# Recognizing a loop-rich surface on an archaeal MPN domain protein

A surface built mostly from loops poses a mixed chemical problem. Nonpolar side chains lie among charged groups and exposed backbone, and a partner must cover the former without stripping water from the latter uncompensated. Here the surface belongs to an archaeal MPN domain-containing protein, and the binder is a nanobody.

Target sequence: MSRRKVWGIEREVLEMINQASRRTHPLEFVAAMRAEEGVIYELVLLPGSISSEGSATFPSFNLPIDLSIVGSVHSHPGPSNEPSEADLHLFSSYGSTHIITCVPYDMSSWRCYDRQGRPVELQVV

Starting nanobody: QVQLVESGGGLVQPGGSLRLSCAASGFTFSDYTMTWVRQAPGKGPEWIATISSEGETFYADSTKGRFTISRDNAKNTLYLQMTSLKPEDTALYYCARYDSTTTGRITETYRGPGTQVTVSS

Backbone model:
């Protein structure tokens, strides 16, 4: 299989990301994302993705070997969806597609990044 | 043309209170998320609080419990009520409009010139 490049995300998934992020604020929400036919359609909660001291730890070492998982999503507790140095290291190490959402956790607050941390556009379907 | 103008700053003793205002014009104020940011001399900008267009509020840890953000959409005005002020709160305070096409960096969108808050005994 060549994995279809991720081009889209279901609106319902974005709504779920933002709702979970609001409920965990000021702690960070983190999950993996599953795609089919290039569309992200499901969040996968990971063991050990528990926030501590106001930040979430992404347990990339515990990610299952699952070809439908395309990358990660997490929230920032402030109003910036820019990746940190740690985020950039995660993006380069796992997955092709990464989302950060931020305060106020609405449909305008998220941004998608590729493995190199460059912004990419996804179509909301 | 977007304009944001802050007022209400000044000199206050530790433990005191101030209420900052931000008058907005040139855009539909009720449609936008609004943010307070402060910048002390020689330091980078620090996010203080955000209020969404629907009225949901979020606070930085450093000011939670002491500061309250609010808005009055009929008056196109954003507020920051500050209590229990400390010398560490001394800074230029400015309001900013959150721009969804810009990656959450407040200084890269629309902001006002700020109002100075000085907390000193």
């Amino acid at each position: 299989m060549s994995r279809r490049k991720v081009w889209g995300i279901e609106r319902e998934v974005l709504e779920m990301i933002n709702q979970a992020s609001r409920r965990t604020h000021p702690l960070e929400f983190v999950a993996a994302m599953r795609a089919e036919e290039g569309v992200i359609y499901e969040l996968v909660l990971l063991p050990g993705s528990i926030s501590s001291e106001g930040s979430a730890t992404f347990p990339s070492f515990n990610l299952p070997i699952d070809l439908s998982i395309v990358g990660s999503v997490h929230s920032h507790p402030g109003p910036s969806n820019e990746p940190s140095e740690a985020d950039l290291h995660l993006f380069s190490s796992y997955g092709s597609t990464h989302i950060i959402t931020c305060v106020p956790y609405d449909m305008s607050s998220w941004r998608c990044y590729d493995r190199q941390g460059r912004p990419v556009e996804l179509q909301v379907v | 043309q977007v304009q944001l103008v802050e007022s209400g700053g000044g000199l206050v003793q530790p433990g005191g209170s101030l209420r900052l205002s931000c008058a907005a014009s040139g855009f539909t104020f009720s449609d936008y998320t609004m943010t307070w940011v402060r910048q002390a001399p020689g330091k980078g900008p620090e996010w203080i609080a955000t209020i969404s267009s629907e009225g949901e509020t979020f606070y930085a840890d450093s000011t939670k419990g002491r500061f309250t953000i609010s808005r009055d959409n009929a008056k196109n005005t954003l507020y920051l009520q500050m209590t229990s002020l400390k010398p560490e709160d001394t800074a230029l305070y400015y309001c900013a409009r959150y721009d969804s096409t810009t990656t959450g960096r407040i200084t890269e969108t629309y902001r006002g010139p700020g109002t100075q808050v000085t907390v000193s005994s």

All structures and binding outcomes here come from computation, and none is measured. Numbering is sequential along each chain and follows no antibody convention. Each design changes the nanobody and is compared with its parent, the best design up to that point.

## Y to D at position 98 and G to F at position 104

Predicted binding by this design trails that of the parent. In the parent's CDR3, Y98 grazes target P79, C102, V103 and S109, while G104 lightly meets target N81. The variant cannot be placed reliably. A carboxylate near nonpolar groups may be costly, as may a ring replacing glycine, but the two effects cannot be separated.

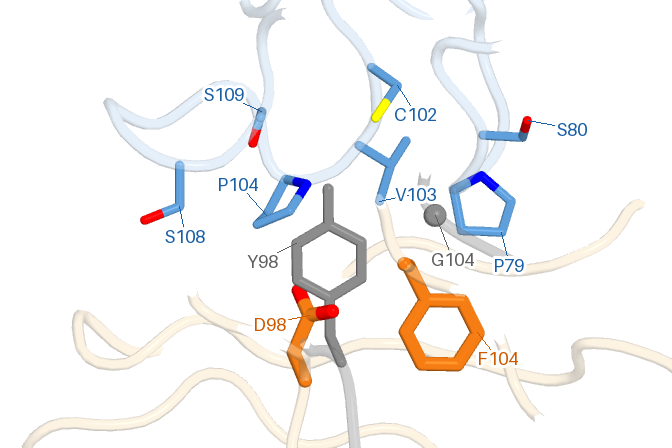
Y to D at position 98 and G to F at position 104, with old side chains gray, new ones orange and target residues, including P79, C102 and V103, blue. Here and below, any dashes link polar atoms that lie close in one sampled model; a bond that most other predictions lack is treated as absent in the text.

## T to Y at position 33

In terms of predicted binding, this change is a large step backward. T33, in CDR1, rests against target P104, and with tyrosine no dependable complex emerges. Aromatic rings often pair well with proline, but this position probably lacks room for one.

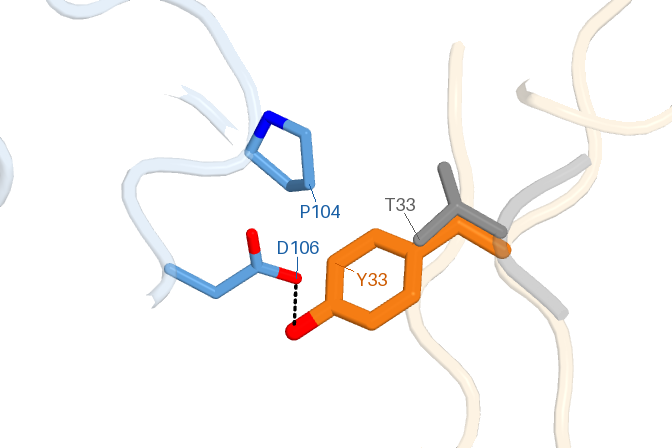
T to Y at position 33, beside target P104 and D106.

## T to Y at position 103 and G to W at position 104

This design is modelled to be about as good a binder as the parent. In CDR3, T103 hydrogen-bonds to target R111, whereas Y103 lies against that arginine, plausibly an even trade. W104, for all its size, only brushes target N81, as glycine does. Neither change is kept.

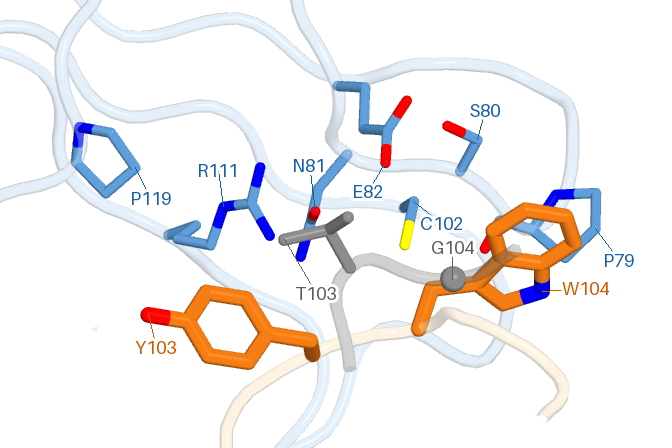
T to Y at position 103 and G to W at position 104, near target N81, E82 and R111.

## T to Q at position 33

The binder with this change is expected to bind far less avidly than the parent. No trustworthy arrangement replaces the one in which T33 meets target P104. Glutamine and tyrosine differ chemically but both reach farther than threonine, which suggests that this CDR1 position needs a compact side chain.

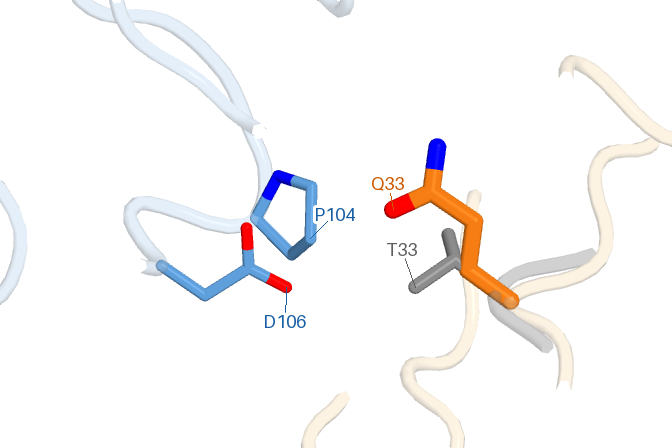
T to Q at position 33, beside target P104 and D106.

## T to K at position 50 and Y to S at position 98

Computed binding falls far behind that of the parent. T50, in CDR2, sits against target V103, which Y98 also skims, and the variant's contacts are uncertain. Lysine could force a long, charged chain against a nonpolar surface, although losing the ring at position 98 may contribute.

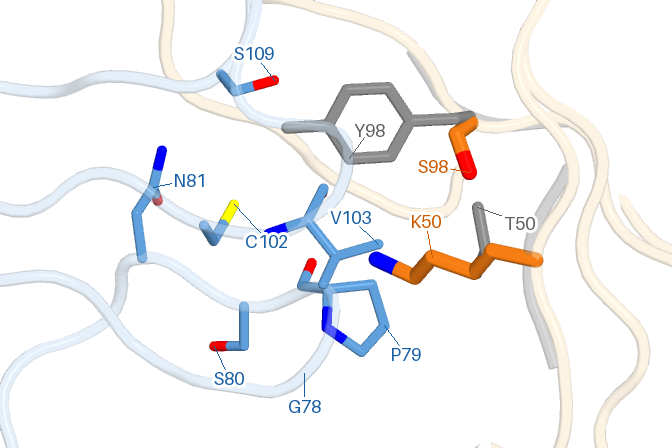
T to K at position 50 and Y to S at position 98, overlaid on the parent's pose near target P79, C102 and V103.

## T to I at position 50 and F to I at position 58

For predicted binding, this pair of CDR2 changes is a major setback. In the parent, T50 contacts target V103, and F58 spreads across target H25, V103, P104 and Y105. The variant has no well-defined placement. Both replacements are nonpolar, so hydrophobicity alone appears insufficient here, and shape probably matters.

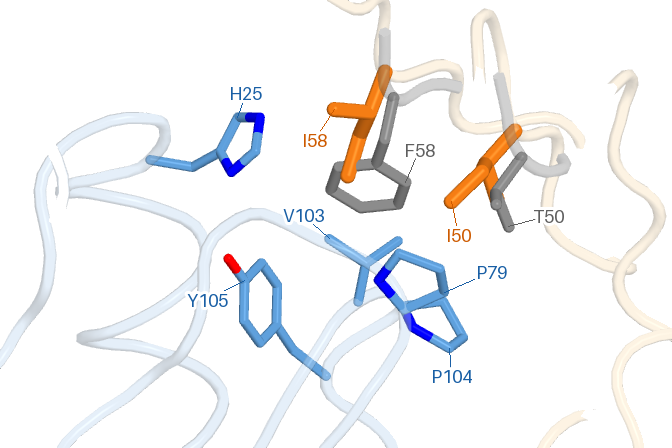
T to I at position 50 and F to I at position 58, with target H25, V103, P104 and Y105.

## E to S at position 56 and G to T at position 104

This design is predicted to be a worse binder than the parent. E56, in CDR2, forms a salt bridge with target R22 that neutral serine cannot reproduce. Threonine may also restrict the backbone at position 104, near target N81. With the new geometry unresolved, neither change can be singled out.

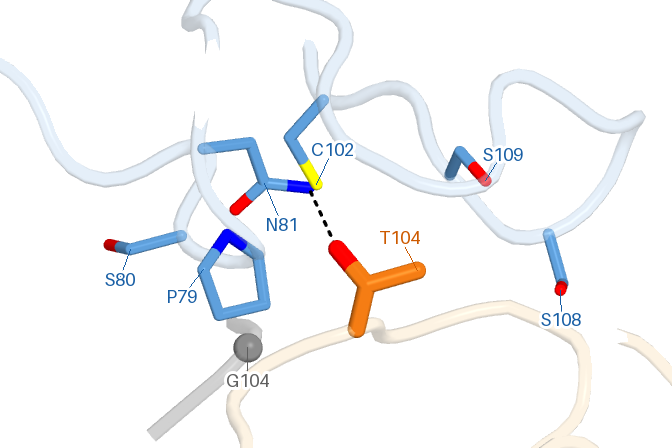
G to T at position 104, near target P79, N81 and C102.

## F to R at position 58 and Y to A at position 98

With these changes the nanobody is expected to bind much less avidly. Both rings disappear, F58 from the patch around target V103 and P104, and Y98 from its glancing contacts nearby. No credible complex is obtained. Arginine probably suits that largely nonpolar patch poorly, though alanine may share the cost.

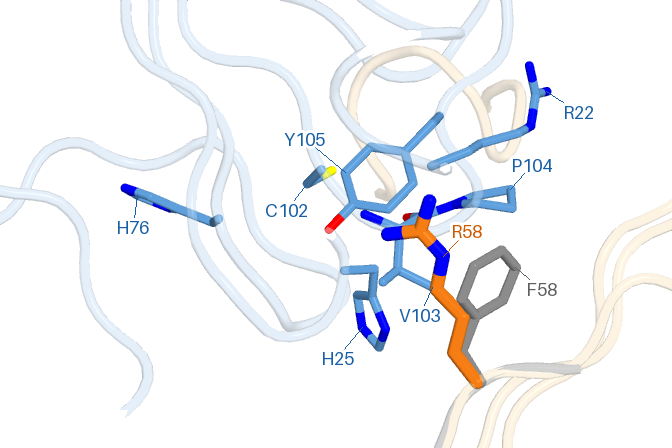
F to R at position 58, overlaid on the parent's pose with target H25, V103, P104 and Y105.

## Y to I at position 98 and I to R at position 106

Predicted binding surpasses that of the parent. I98 gives up tyrosine's light contacts and makes no lasting ones. Farther along CDR3, I106 only grazes target P79, whereas R106 lies along target N81, C102 and S109 and forms a backbone hydrogen bond with N81. Binder W47 also gains contact with target P77, and binder R105 settles against target E82.

The fuller contact at position 106 is a plausible cause, but neither change is isolated. Both are carried forward in the new parent.

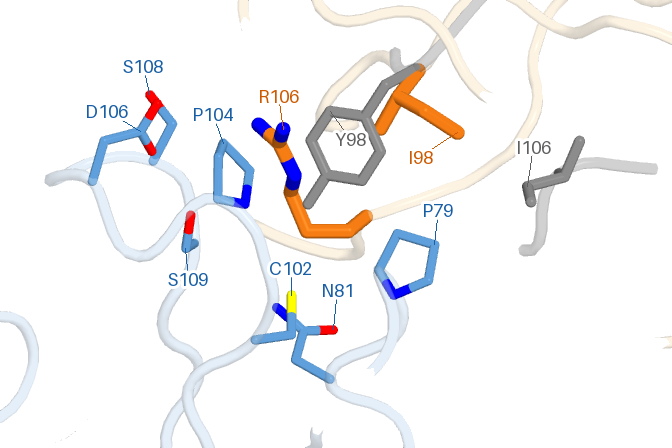
Y to I at position 98 and I to R at position 106, with the earlier binder overlaid on the new pose near target N81, C102 and S109.

## R to K at position 105 and R to P at position 106

In modelled binding, these changes are a step backward. The parent's R105 contacts target E82 and R111 and forms a salt bridge with E82, while R106 engages target N81, C102 and S109. The variant's position is uncertain. Proline lacks an amide hydrogen and constrains the loop, and lysine has a shorter reach than arginine, so either could disturb this region.

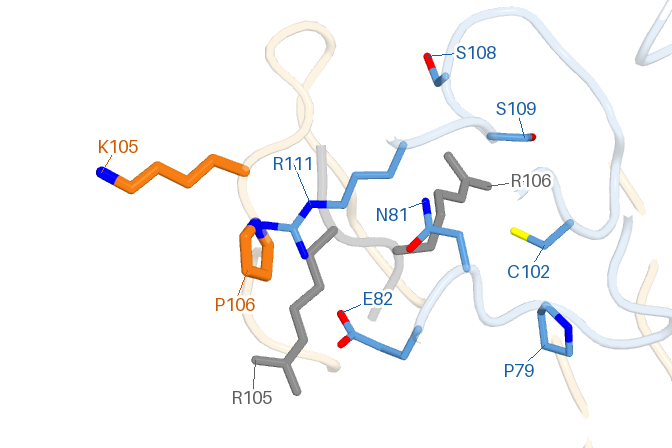
R to K at position 105 and R to P at position 106, overlaid on the parent's pose near target N81, E82 and R111.

## R to K at position 105 and R to L at position 106

This design is computed to be a better binder than the parent. K105 still touches target E82 but loses the salt bridge and the contact with target R111. L106 gives up target N81 while remaining against C102 and S109.

The shorter list of contacts does not explain the gain, though leucine may cover the target's cysteine with a smaller desolvation cost than arginine. Only position 106 differs from the preceding design, so leucine is favored over proline. This design becomes the parent.

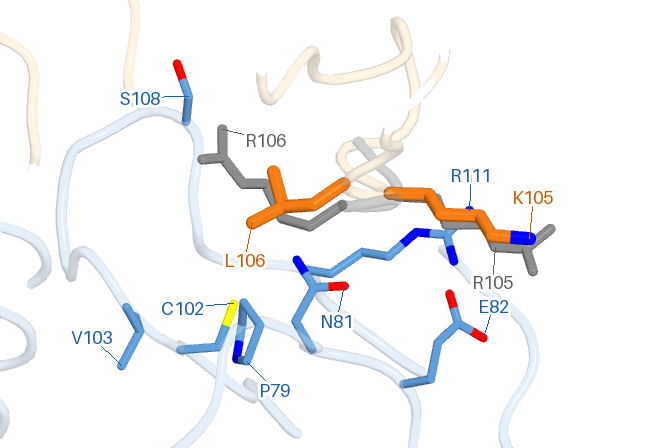
R to K at position 105 and R to L at position 106, with target N81, E82, C102 and R111.

## K to N at position 105

The binder with asparagine is expected to bind less avidly than the parent. K105 rests against target E82, which the shorter, neutral N105 scarcely reaches. Binder T103 also loses its hydrogen bonds to target R111, suggesting that length or charge at position 105 helps seat the neighboring part of CDR3.

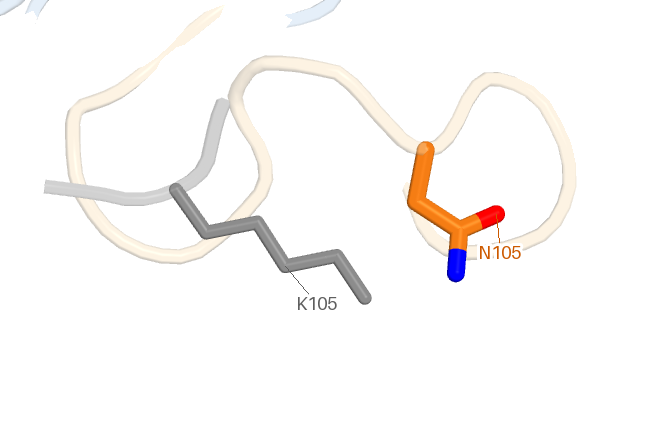
K to N at position 105, with the earlier binder overlaid on the new pose.

## F to I at position 58

Predicted binding lags far behind that of the parent. F58 covers target H25, V103, P104 and Y105, and without it no convincing bound arrangement is found. Because this change stands alone, the loss belongs to position 58. A branched aliphatic chain apparently cannot replace the broad, flat ring.

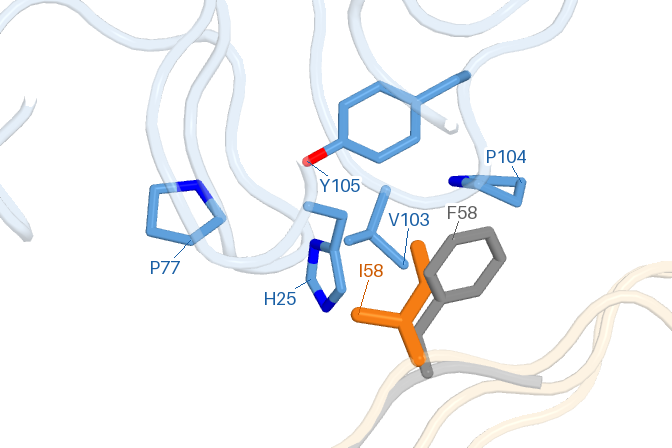
F to I at position 58, overlaid on the parent's pose with target H25, V103, P104 and Y105.

## S to T at position 52

For computed binding, this CDR2 change is a step down. S52 only skims target P104, and T52 presses more closely against it, but binder T33 loses its own contact with that proline. The added methyl group seems to gain one contact at the expense of a more useful one.

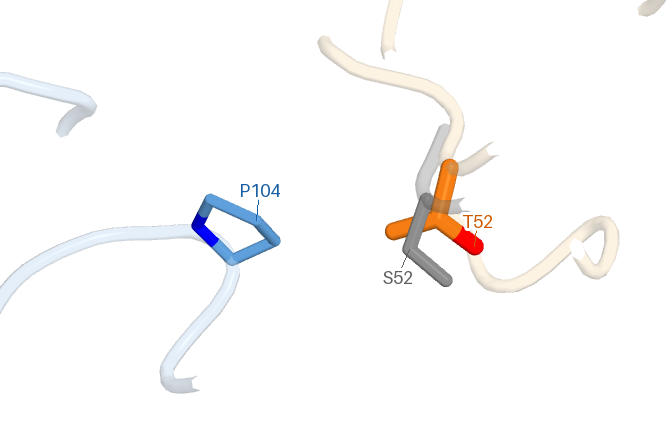
S to T at position 52, beside target P104.

## L to S at position 106

This design is predicted to be a far poorer binder than the parent. L106 fits against target C102 and S109, whereas the serine variant cannot be positioned with assurance. A small, polar side chain probably leaves bare a surface that leucine, or the long chain of arginine, can cover.

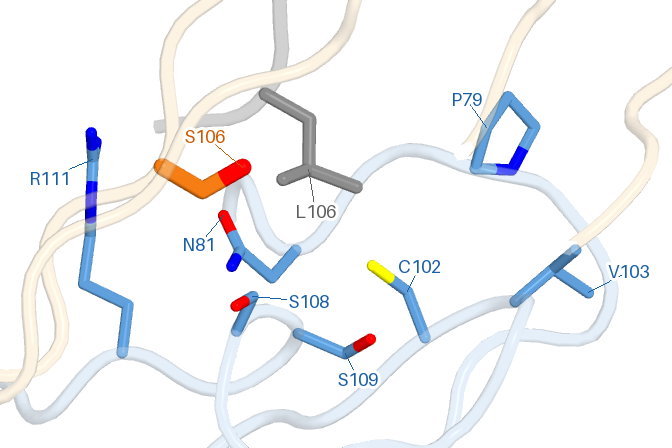
L to S at position 106, near target N81, C102 and S109.

## K to R at position 105

The binder with arginine is expected to bind more avidly than the parent. Where K105 simply touches target E82, R105 adds a salt bridge to it and lies against target R111. This brings two positive charges close together, but the flat guanidinium group's pairing with the carboxylate apparently outweighs the repulsion. The change is carried forward.

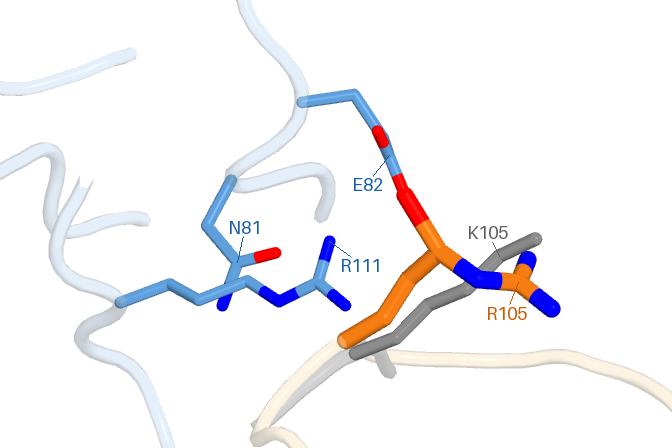
K to R at position 105, with target N81, E82 and R111.

## S to D at position 52 and S to P at position 53

Modelled binding falls far short of the parent's. In this parent, S52 sits against target P104, while S53 has no persistent target contact. The variant yields no reliable structure of the complex. Aspartate may bury a charge beside the target's proline, and P53 may distort CDR2, but their shares are unknown. Neither is kept.

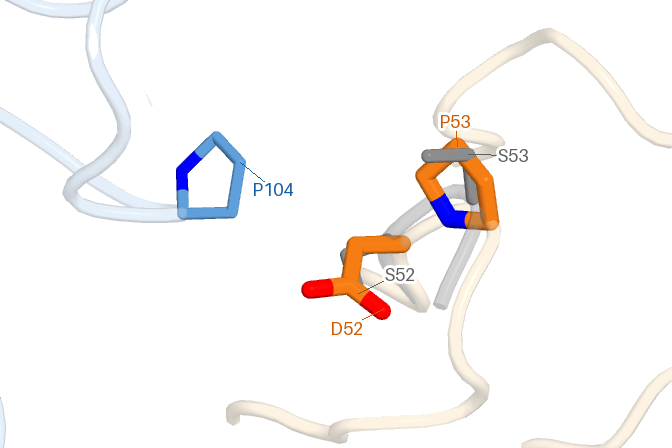
S to D at position 52 and S to P at position 53, beside target P104.

## What the target asks of a binder

The best design overall is the one produced by K to R at position 105. It differs from the start only by Y to I at position 98 and I to L at position 106, yet its predicted binding is far better. Its modelled interface carries moderate confidence.

Final nanobody: QVQLVESGGGLVQPGGSLRLSCAASGFTFSDYTMTWVRQAPGKGPEWIATISSEGETFYADSTKGRFTISRDNAKNTLYLQMTSLKPEDTALYYCARIDSTTTGRLTETYRGPGTQVTVSS

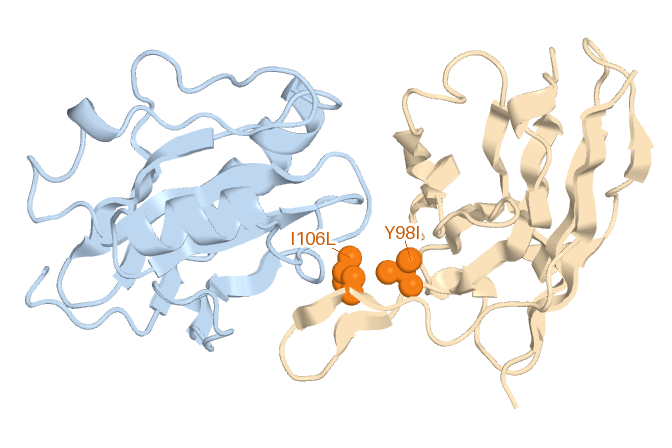
The final complex, with the target pale blue, the binder pale orange and side chains that differ from the start as orange spheres.

Around target V103 and P104, the predictions favor a close fit of shapes: an aromatic ring at binder position 58, accompanied by compact T33 and S52. Binder T50 contacts target V103, and E56 pairs with target R22, although neither is tested alone. Framework W47, never varied, covers target P77, G78, P79 and V103.

In CDR3, the predictions favor arginine at position 105, opposite target E82, and leucine at position 106, against target C102 and S109. Binder T103 and G104 hydrogen-bond to target R111 and N81 respectively, though the starting design tolerates a pair of aromatic replacements there. The separate contribution of I98 is unknown.

The predictions disfavor longer side chains at binder position 33, added bulk at 52, loss of the ring at 58, a short neutral residue at 105, and serine or proline at 106. Designs that bring new charges toward the target's V103 and P104 also fare poorly, though always in combination with another change.